# Substitutions in a minibinder against a diguanylate cyclase

The surface covered by the starting binder comprised a helix bearing aromatic, aliphatic and basic side chains, a neighbouring loop, and an arginine-rich stretch near the N-terminus. It belonged to a diguanylate cyclase from Actinomycetota, of which the sequence below may be a single domain. All structures and outcomes here were computed predictions, not laboratory measurements.

Target: MRVPVSGPTPIRPIRVLRPGVQRGTLATQCAISTPKVGTRIAESEDEAAMSTGGHSQLGAESITDPVSGLPDGRFFELAADRKVALARRTLKPIAVAYFAIDDYSGFAPYLRDHAVRVLSRVLQNTLRDSDTLCLLREGVLAAMLDDTSETGAVWAADRIRRALLETPARDVVTISAGLACYPSHALGPAELLAEAEKALATAIQLGPGRIEIATAEQN

Starting binder, 93 residues: MEERKYTIEELSDDLDIAIDSLILIYHKGKETDSAREWYEKRLEKLNTPEDREEYKRRFKEVLEEDKKYLSEEELKEIEDMFYELLKESEEKR

The two are predicted to dock like this:
């Protein structure tokens, strides 16, 4: 594997989608629930100060990953808390989908960013503006899907996999996915994320190209 | 691919995917003919010849913006692959 020899290797930023097309900018996801009214900003600051102190201060800059254009896993955890609380009150299900790029460590380090950007753009182009996205960790992106049952989660993950097949990268970027749904697979947000993680681990073990969904804890 | 018609805005959102995909394909030593076929199919999904020319123009803009992030080898590969597609509007003359 070769590093380009002729020039600097700056990080290529992901292009922001135009307003009014189909979303799916990070600012749109963060701003929908808290925008411009001053008191809501204060609530965000209070919450961040109570939890970790990082979230509210930096609404635009420090929580957005420059490679993927998406917020990080801490944002996703806070969103899960809020979304599960809302799901409890509305009696509507929520799904979490984790997408891992298959054989991510097999990419040369500089190519990994390109693979992440392909997946990030596919997610942003395919999922709804109301869905929450993040870069969970290197090579793993996450989505939280409002009002989405187990069947809907599988269909959404399959749509993402098929959307990748419509890109020129279809033979070099494939994904495995782990899915979990509230309330079917979890009683709370932490368990929901943990069940999605377990499903992802199974998908990676069985992969490549596997979609796995949590099983209800039986018994 | 399919006969589903697309707006120019829907297809323009793919341009980042296209650049990143070509860099991946190039460095993995994969054949790039499938990427050319993919773009040709995209152009066919647009409703009008005017939309097709606009899509090509937007691709040129994206590529121009991204040149500073590309090596000379990567840029040459992208330009060579898309030479005929980017040139078609001139050949109509």

Binder helix 1 lay against target H114, R117 and R121 and the loop around target P168. Helix 2 also met that loop, while helix 3 reached target R12 and R15. Each design was made from the best so far, the incumbent, and compared with it. All substitutions were in the binder, and target residues are marked as such.

## 1. L24→V/K28→M

In helix 1, L24 rested against target F107, L111, H114 and A115, and K28 against target F107 and V172. The variant was predicted to bind about as well as the incumbent, which was retained. V24 reached only target H114, whereas M28 kept the lysine's partners. The smaller valine may have been tolerated, or offset by the more hydrophobic methionine.

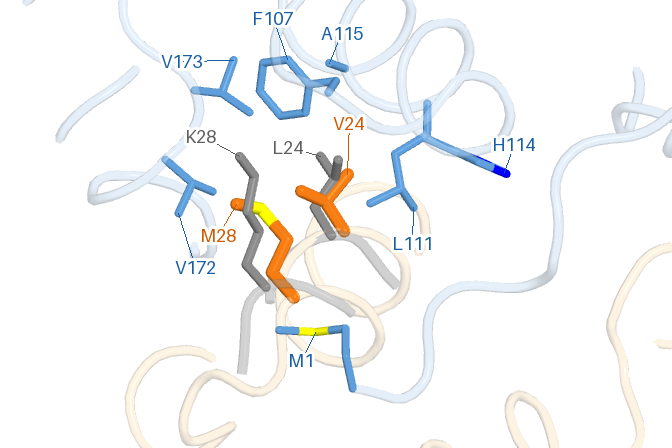
L24→V/K28→M near target F107, L111, H114 and V172, with old side chains gray, new ones orange and target residues blue. Each close-up shows one of several predicted models, with close polar atoms joined by dashes; some don't hold up in repeat predictions, and the text doesn't count them.

## 2. S21→T/R58→Y

S21 in helix 1 touched target P168 and A169 and hydrogen-bonded to the latter's backbone; R58 in helix 3 lay near the like-charged target R18. With these substitutions, engagement was expected to be impaired. T21 lacked the hydrogen bond, Y58 only grazed the target, and the binder shifted. Losing that bond and an E65 salt bridge may have outweighed any relief of repulsion.

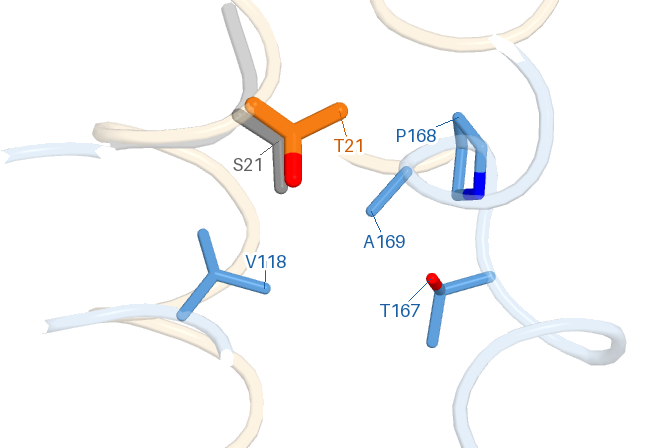
S21→T beside target V118, T167, P168 and A169.

## 3. I17→D/W38→Y

I17 in helix 1 contacted target R121 and T167; W38 in helix 2 covered target E166 to P168, hydrogen-bonding to the backbone. In the model, the pair left the binder far worse at binding. No reliable placement emerged. Burying a carboxylate or shrinking the aromatic ring could each have been responsible.

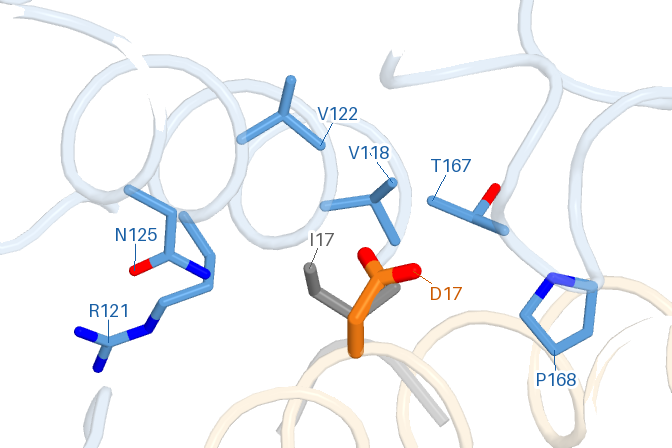
I17→D laid onto the earlier design's pose, near target V118, R121 and T167.

## 4. E44→K/Y55→F

Neither E44 in helix 2 nor Y55 in helix 3 had a persistent target contact. Predicted affinity was higher, and this design became the incumbent.

The new residues also stayed off the interface, but the binder repositioned. D13 gained a salt bridge to target R121, L24 exchanged target L111 for target V172, and D66 now met target Y110 and H114. The charge reversal or the lost hydroxyl may have acted indirectly, through the helical bundle.

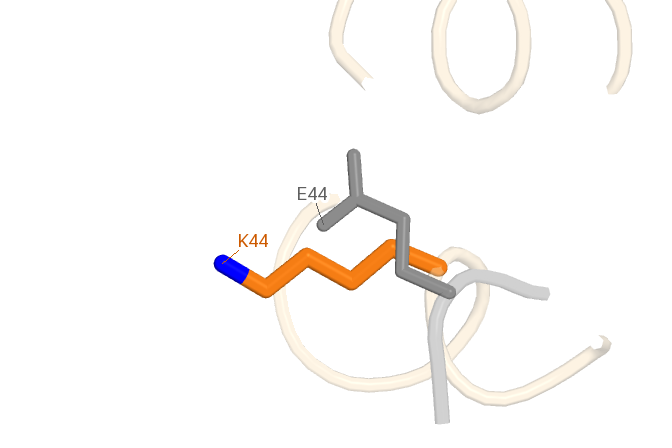
E44→K, with the old binder laid onto the new pose and no target residue close enough to draw.

## 5. E65→D/L70→V

E65 in helix 3 grazed target Q29, and L70 in the following loop leaned on target Y110. The computed verdict was a loss. D65 had no lasting contact, and V70 still met target Y110 in a shifted pose. The shorter side chains, both less favorable to helices, may have altered the end of helix 3.

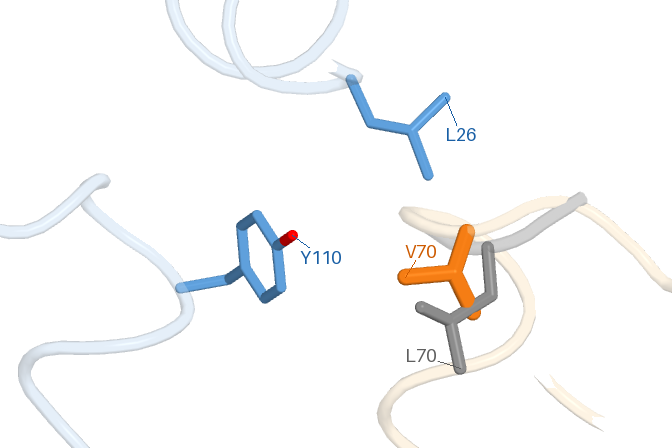
L70→V near target L26 and Y110, with the old binder laid onto the new pose.

## 6. K28→R/D66→E

K28 touched target F107 and V172, while D66 in helix 3 contacted target Y110 and hydrogen-bonded to target H114. The pair greatly weakened the modelled interaction. R28 added target L111, but E66 left its site for a salt bridge with target R12. The longer acid possibly fitted poorly beside the histidine.

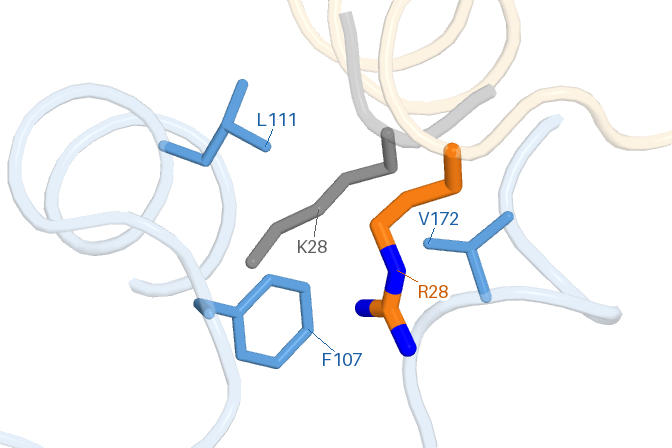
K28→R near target F107, L111 and V172, with the old binder laid onto the new pose.

## 7. L24→K/E65→S

L24 sat among target F107, H114, A115 and V172, whereas E65 only brushed target Q29. This variant was predicted to be a much weaker binder. It could not be placed with confidence. A charge in a largely nonpolar site was the likeliest cause, although the serine was not tested alone.

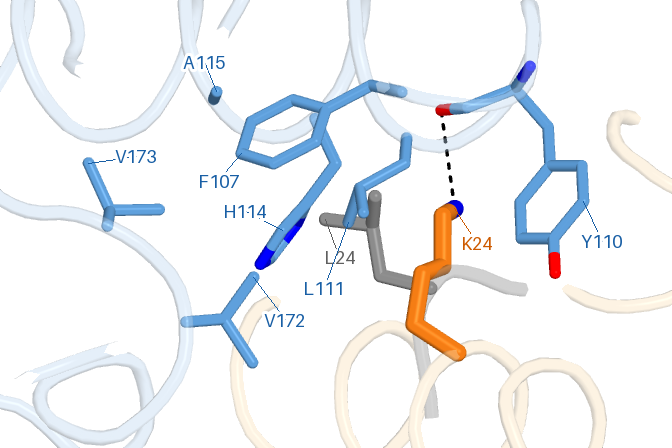
L24→K among target F107, L111, H114, A115 and V172.

## 8. H27→L/L70→K

H27 in helix 1 lay on target Y110 and L111, hydrogen-bonding to the tyrosine, which L70 also touched. With both replaced, engagement was expected to suffer severely. L27 kept the packing without the bond, K70 formed its own bond to target Y110, and W38 lost its backbone hydrogen bond. The new polar contact apparently did not compensate for the rearrangement.

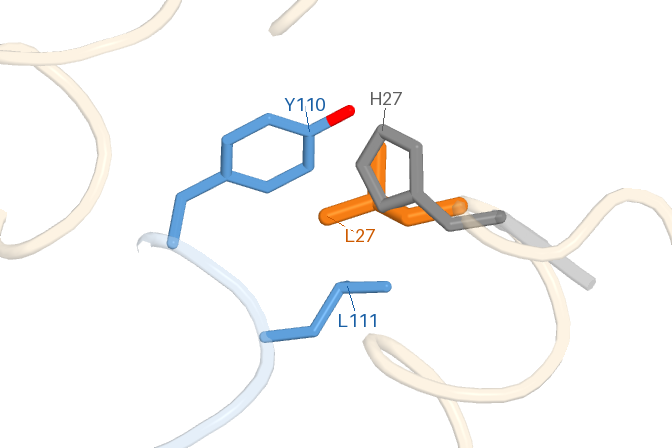
H27→L beside target Y110 and L111.

## 9. E61→T/V62→Y

In helix 3, E61 had no stable target partner and V62 scarcely reached target H114. The modelled binder emerged far worse at binding. Y62 hydrogen-bonded to target R121, but L24 lost target V172 and D66 lost target Y110. The bulky ring may have displaced the binder.

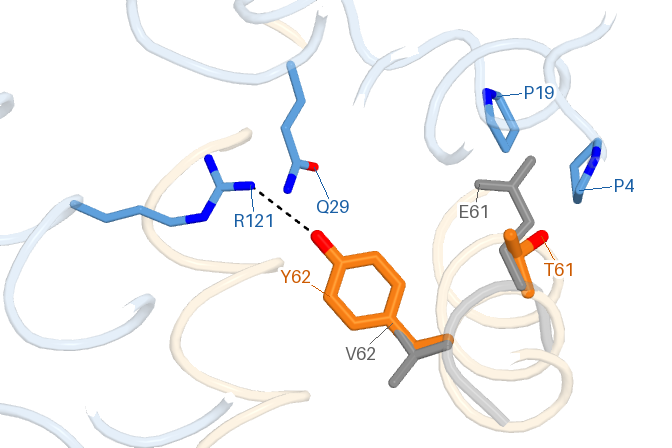
E61→T/V62→Y with target P4, P19, Q29 and R121, the old binder laid onto the new pose.

## 10. Y6→M/Y39→R

Y6, in a loop, lay off the interface, and Y39 in helix 2 rested on target P168. Computed affinity was far lower than the incumbent's. Neither new residue held a target contact, and K28 lost target F107. Aromatic rings pack well against proline, so removing this one plausibly contributed.

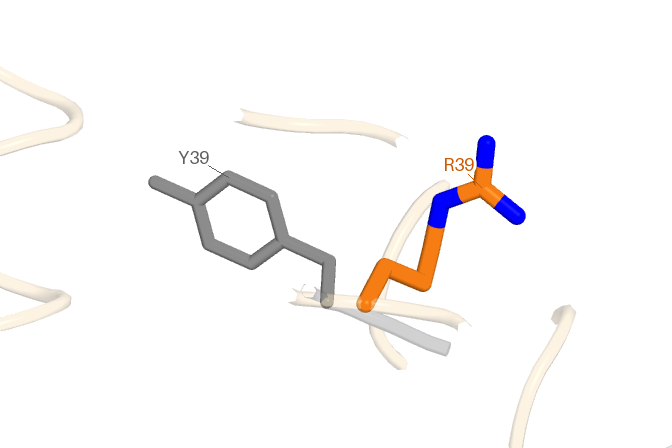
Y39→R, with the old binder laid onto the new pose and no target residue within drawing range.

## 11. S21→F/Y39→H

S21 and Y39 both touched target P168, and the serine also met target A169. The prediction was a large loss. H39 stayed on the proline and F21 extended to target V118 and T167, but I17 lost target T167 and D13 its salt bridge. Phenylalanine may have crowded a site suited to a small residue.

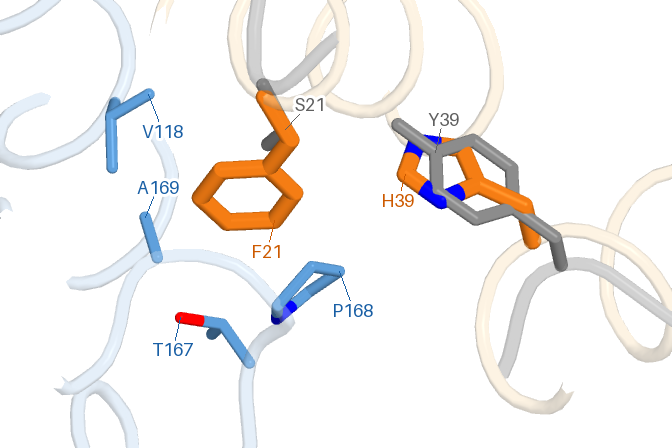
S21→F/Y39→H near target V118, T167, P168 and A169, with the old binder laid onto the new pose.

## 12. H27→R/K41→Y

H27 engaged target Y110 and L111, while K41 in helix 2 had no regular partner. Together the substitutions sharply weakened the predicted interaction. R27 reproduced the histidine's contacts and Y41 skimmed target P10, but A35 and Y39 both left target P168. Loosening of helix 2 from the target loop may explain the result.

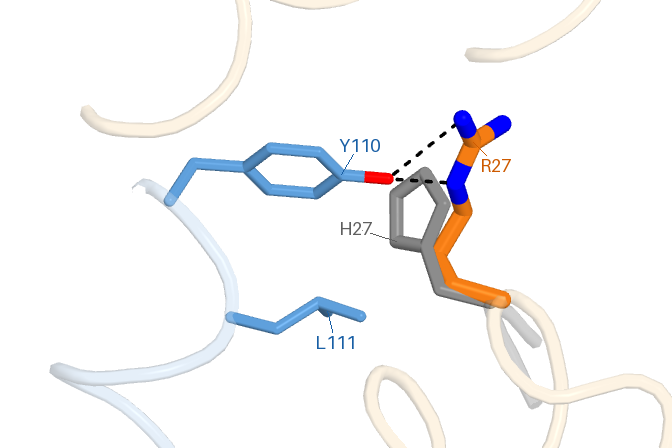
H27→R beside target Y110 and L111.

## 13. K41→V/D66→Y

K41 lay outside the interface, and D66 engaged target Y110 and H114. The variant was modelled as a far weaker binder. Y66 touched the histidine without hydrogen-bonding, and the shifted binder lost the D13 salt bridge and the W38 backbone bond. Tyrosine was perhaps too large for this position.

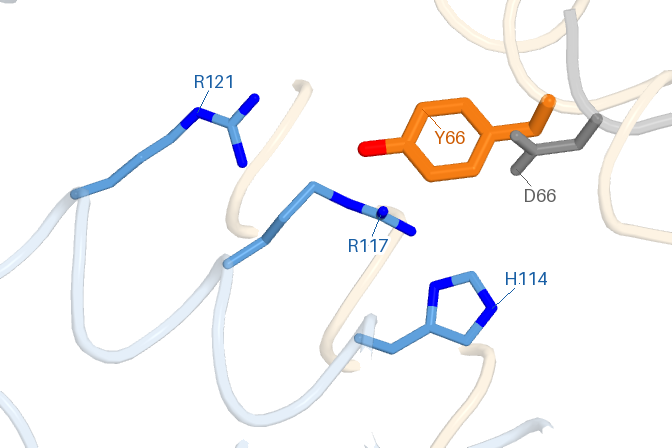
D66→Y near target H114, R117 and R121, with the old binder laid onto the new pose.

## 14. E65→Q/D66→T

These substitutions neutralized adjacent acids: E65, marginally touching target Q29, and D66, against target Y110 and H114. Engagement was expected to be greatly impaired. T66 kept the aspartate's contacts, so these did not explain the decline. Negative charge may matter near this arginine-bearing surface.

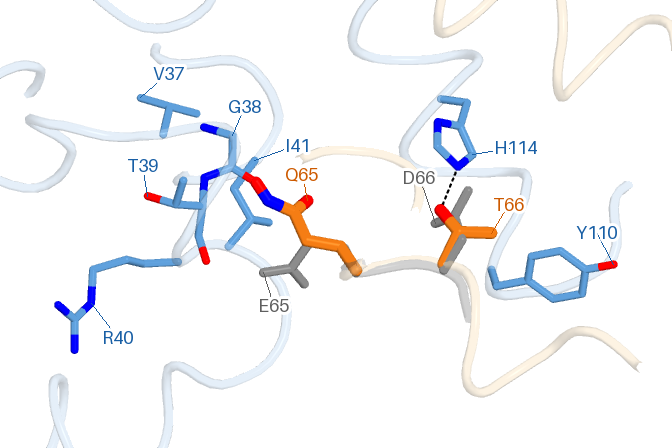
E65→Q/D66→T near target R40, Y110 and H114, with the old binder laid onto the new pose.

## 15. L24→V/R42→V

L24 contacted target F107, H114, A115 and V172; R42 in helix 2 had no consistent partner. In the model, the pair left the binder worse at binding. V24 lost target F107 and A115. Because the same valine was tolerated in design 1, the difference may lie in R42→V, the absence of M28 or the changed incumbent.

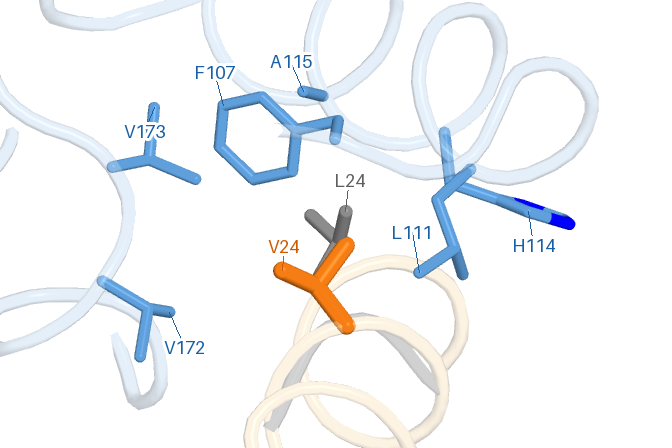
L24→V near target F107, H114, A115 and V172, with the old binder laid onto the new pose.

## 16. E31→L/K41→R

E31, in the loop after helix 1, and K41 in helix 2 both lacked sustained target contacts. Predicted affinity was higher, and the design became the incumbent. Neither new side chain engaged the target, but the pose adjusted and K28 gained target L111. The effect was presumably indirect and could not be assigned to either substitution.

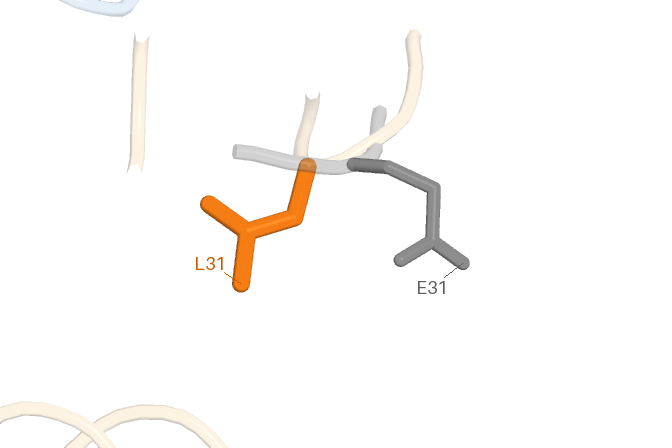
E31→L, with no target residue near enough to draw.

## 17. I23→V/D66→H

I23 in helix 1 and D66 both lay against target H114, the aspartate also hydrogen-bonding to it. The computed result was a loss. Both replacements preserved these contacts, but H27 lost its hydrogen bond to target Y110. That, or the missing negative charge, may have been the cost.

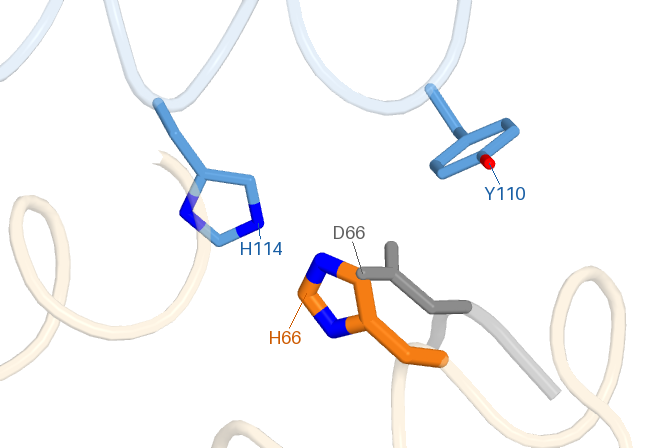
D66→H beside target Y110 and H114.

## 18. D20→A/K28→P

D20 in helix 1 hydrogen-bonded to target H114 and formed a salt bridge with target R117; K28 touched target F107, L111 and V172. The pair greatly weakened the predicted interaction. A20 retained only packing, P28 disengaged, and H27 lost target Y110 and L111. Both the missing carboxylate and distortion of the helix by proline could have contributed.

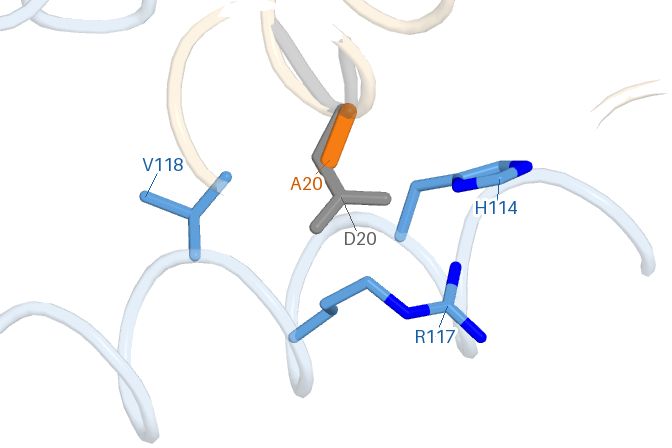
D20→A near target H114, R117 and V118, with the old binder laid onto the new pose.

## What the predictions favored

Design 16 was the best overall, carrying E31→L/K41→R/E44→K/Y55→F. Its interface was confidently modelled, and it was predicted to bind far better than the starting binder.

Final sequence: MEERKYTIEELSDDLDIAIDSLILIYHKGKLTDSAREWYERRLKKLNTPEDREEFKRRFKEVLEEDKKYLSEEELKEIEDMFYELLKESEEKR

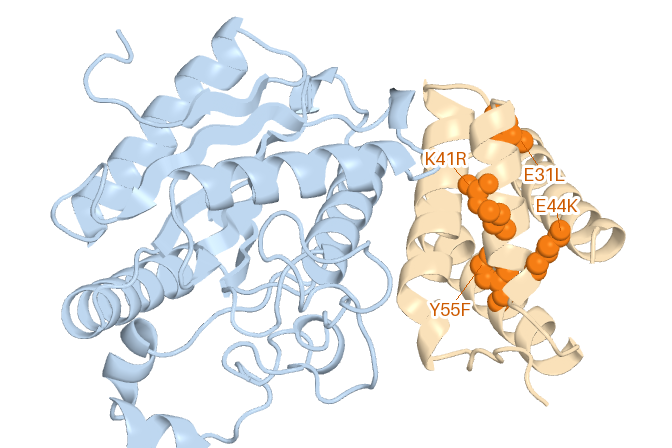
The final complex, with the target pale blue, the binder pale orange and side chains that differ from the start as orange spheres.

The predictions favored a helix 1 with an acidic section followed by a largely nonpolar contact face. D13 and D16 paired with target R121, and D20 with target R117 and H114. Hydrophobic I17, I23 and L24 supplied packing, with L24 and the long side chain of K28 covering target F107, L111 and V172. H27 hydrogen-bonded to target Y110, against which Y69 and L70 also rested. Small S21 and A35, aliphatic I25 and aromatic W38 and Y39 surrounded target P168. At position 66, beside target H114, designs with aspartate outperformed those with any replacement tried.

Because substitutions came in pairs, the liabilities remained inferences: charge at binder positions 17 or 24, bulk at 21 or 62, proline at 28, and loss of the acids at 20 and 66 or the large rings at 38 and 39. A new contact often came at the expense of established ones. The predictions instead favored keeping the interface side chains and varying positions away from the target, where the gains arose.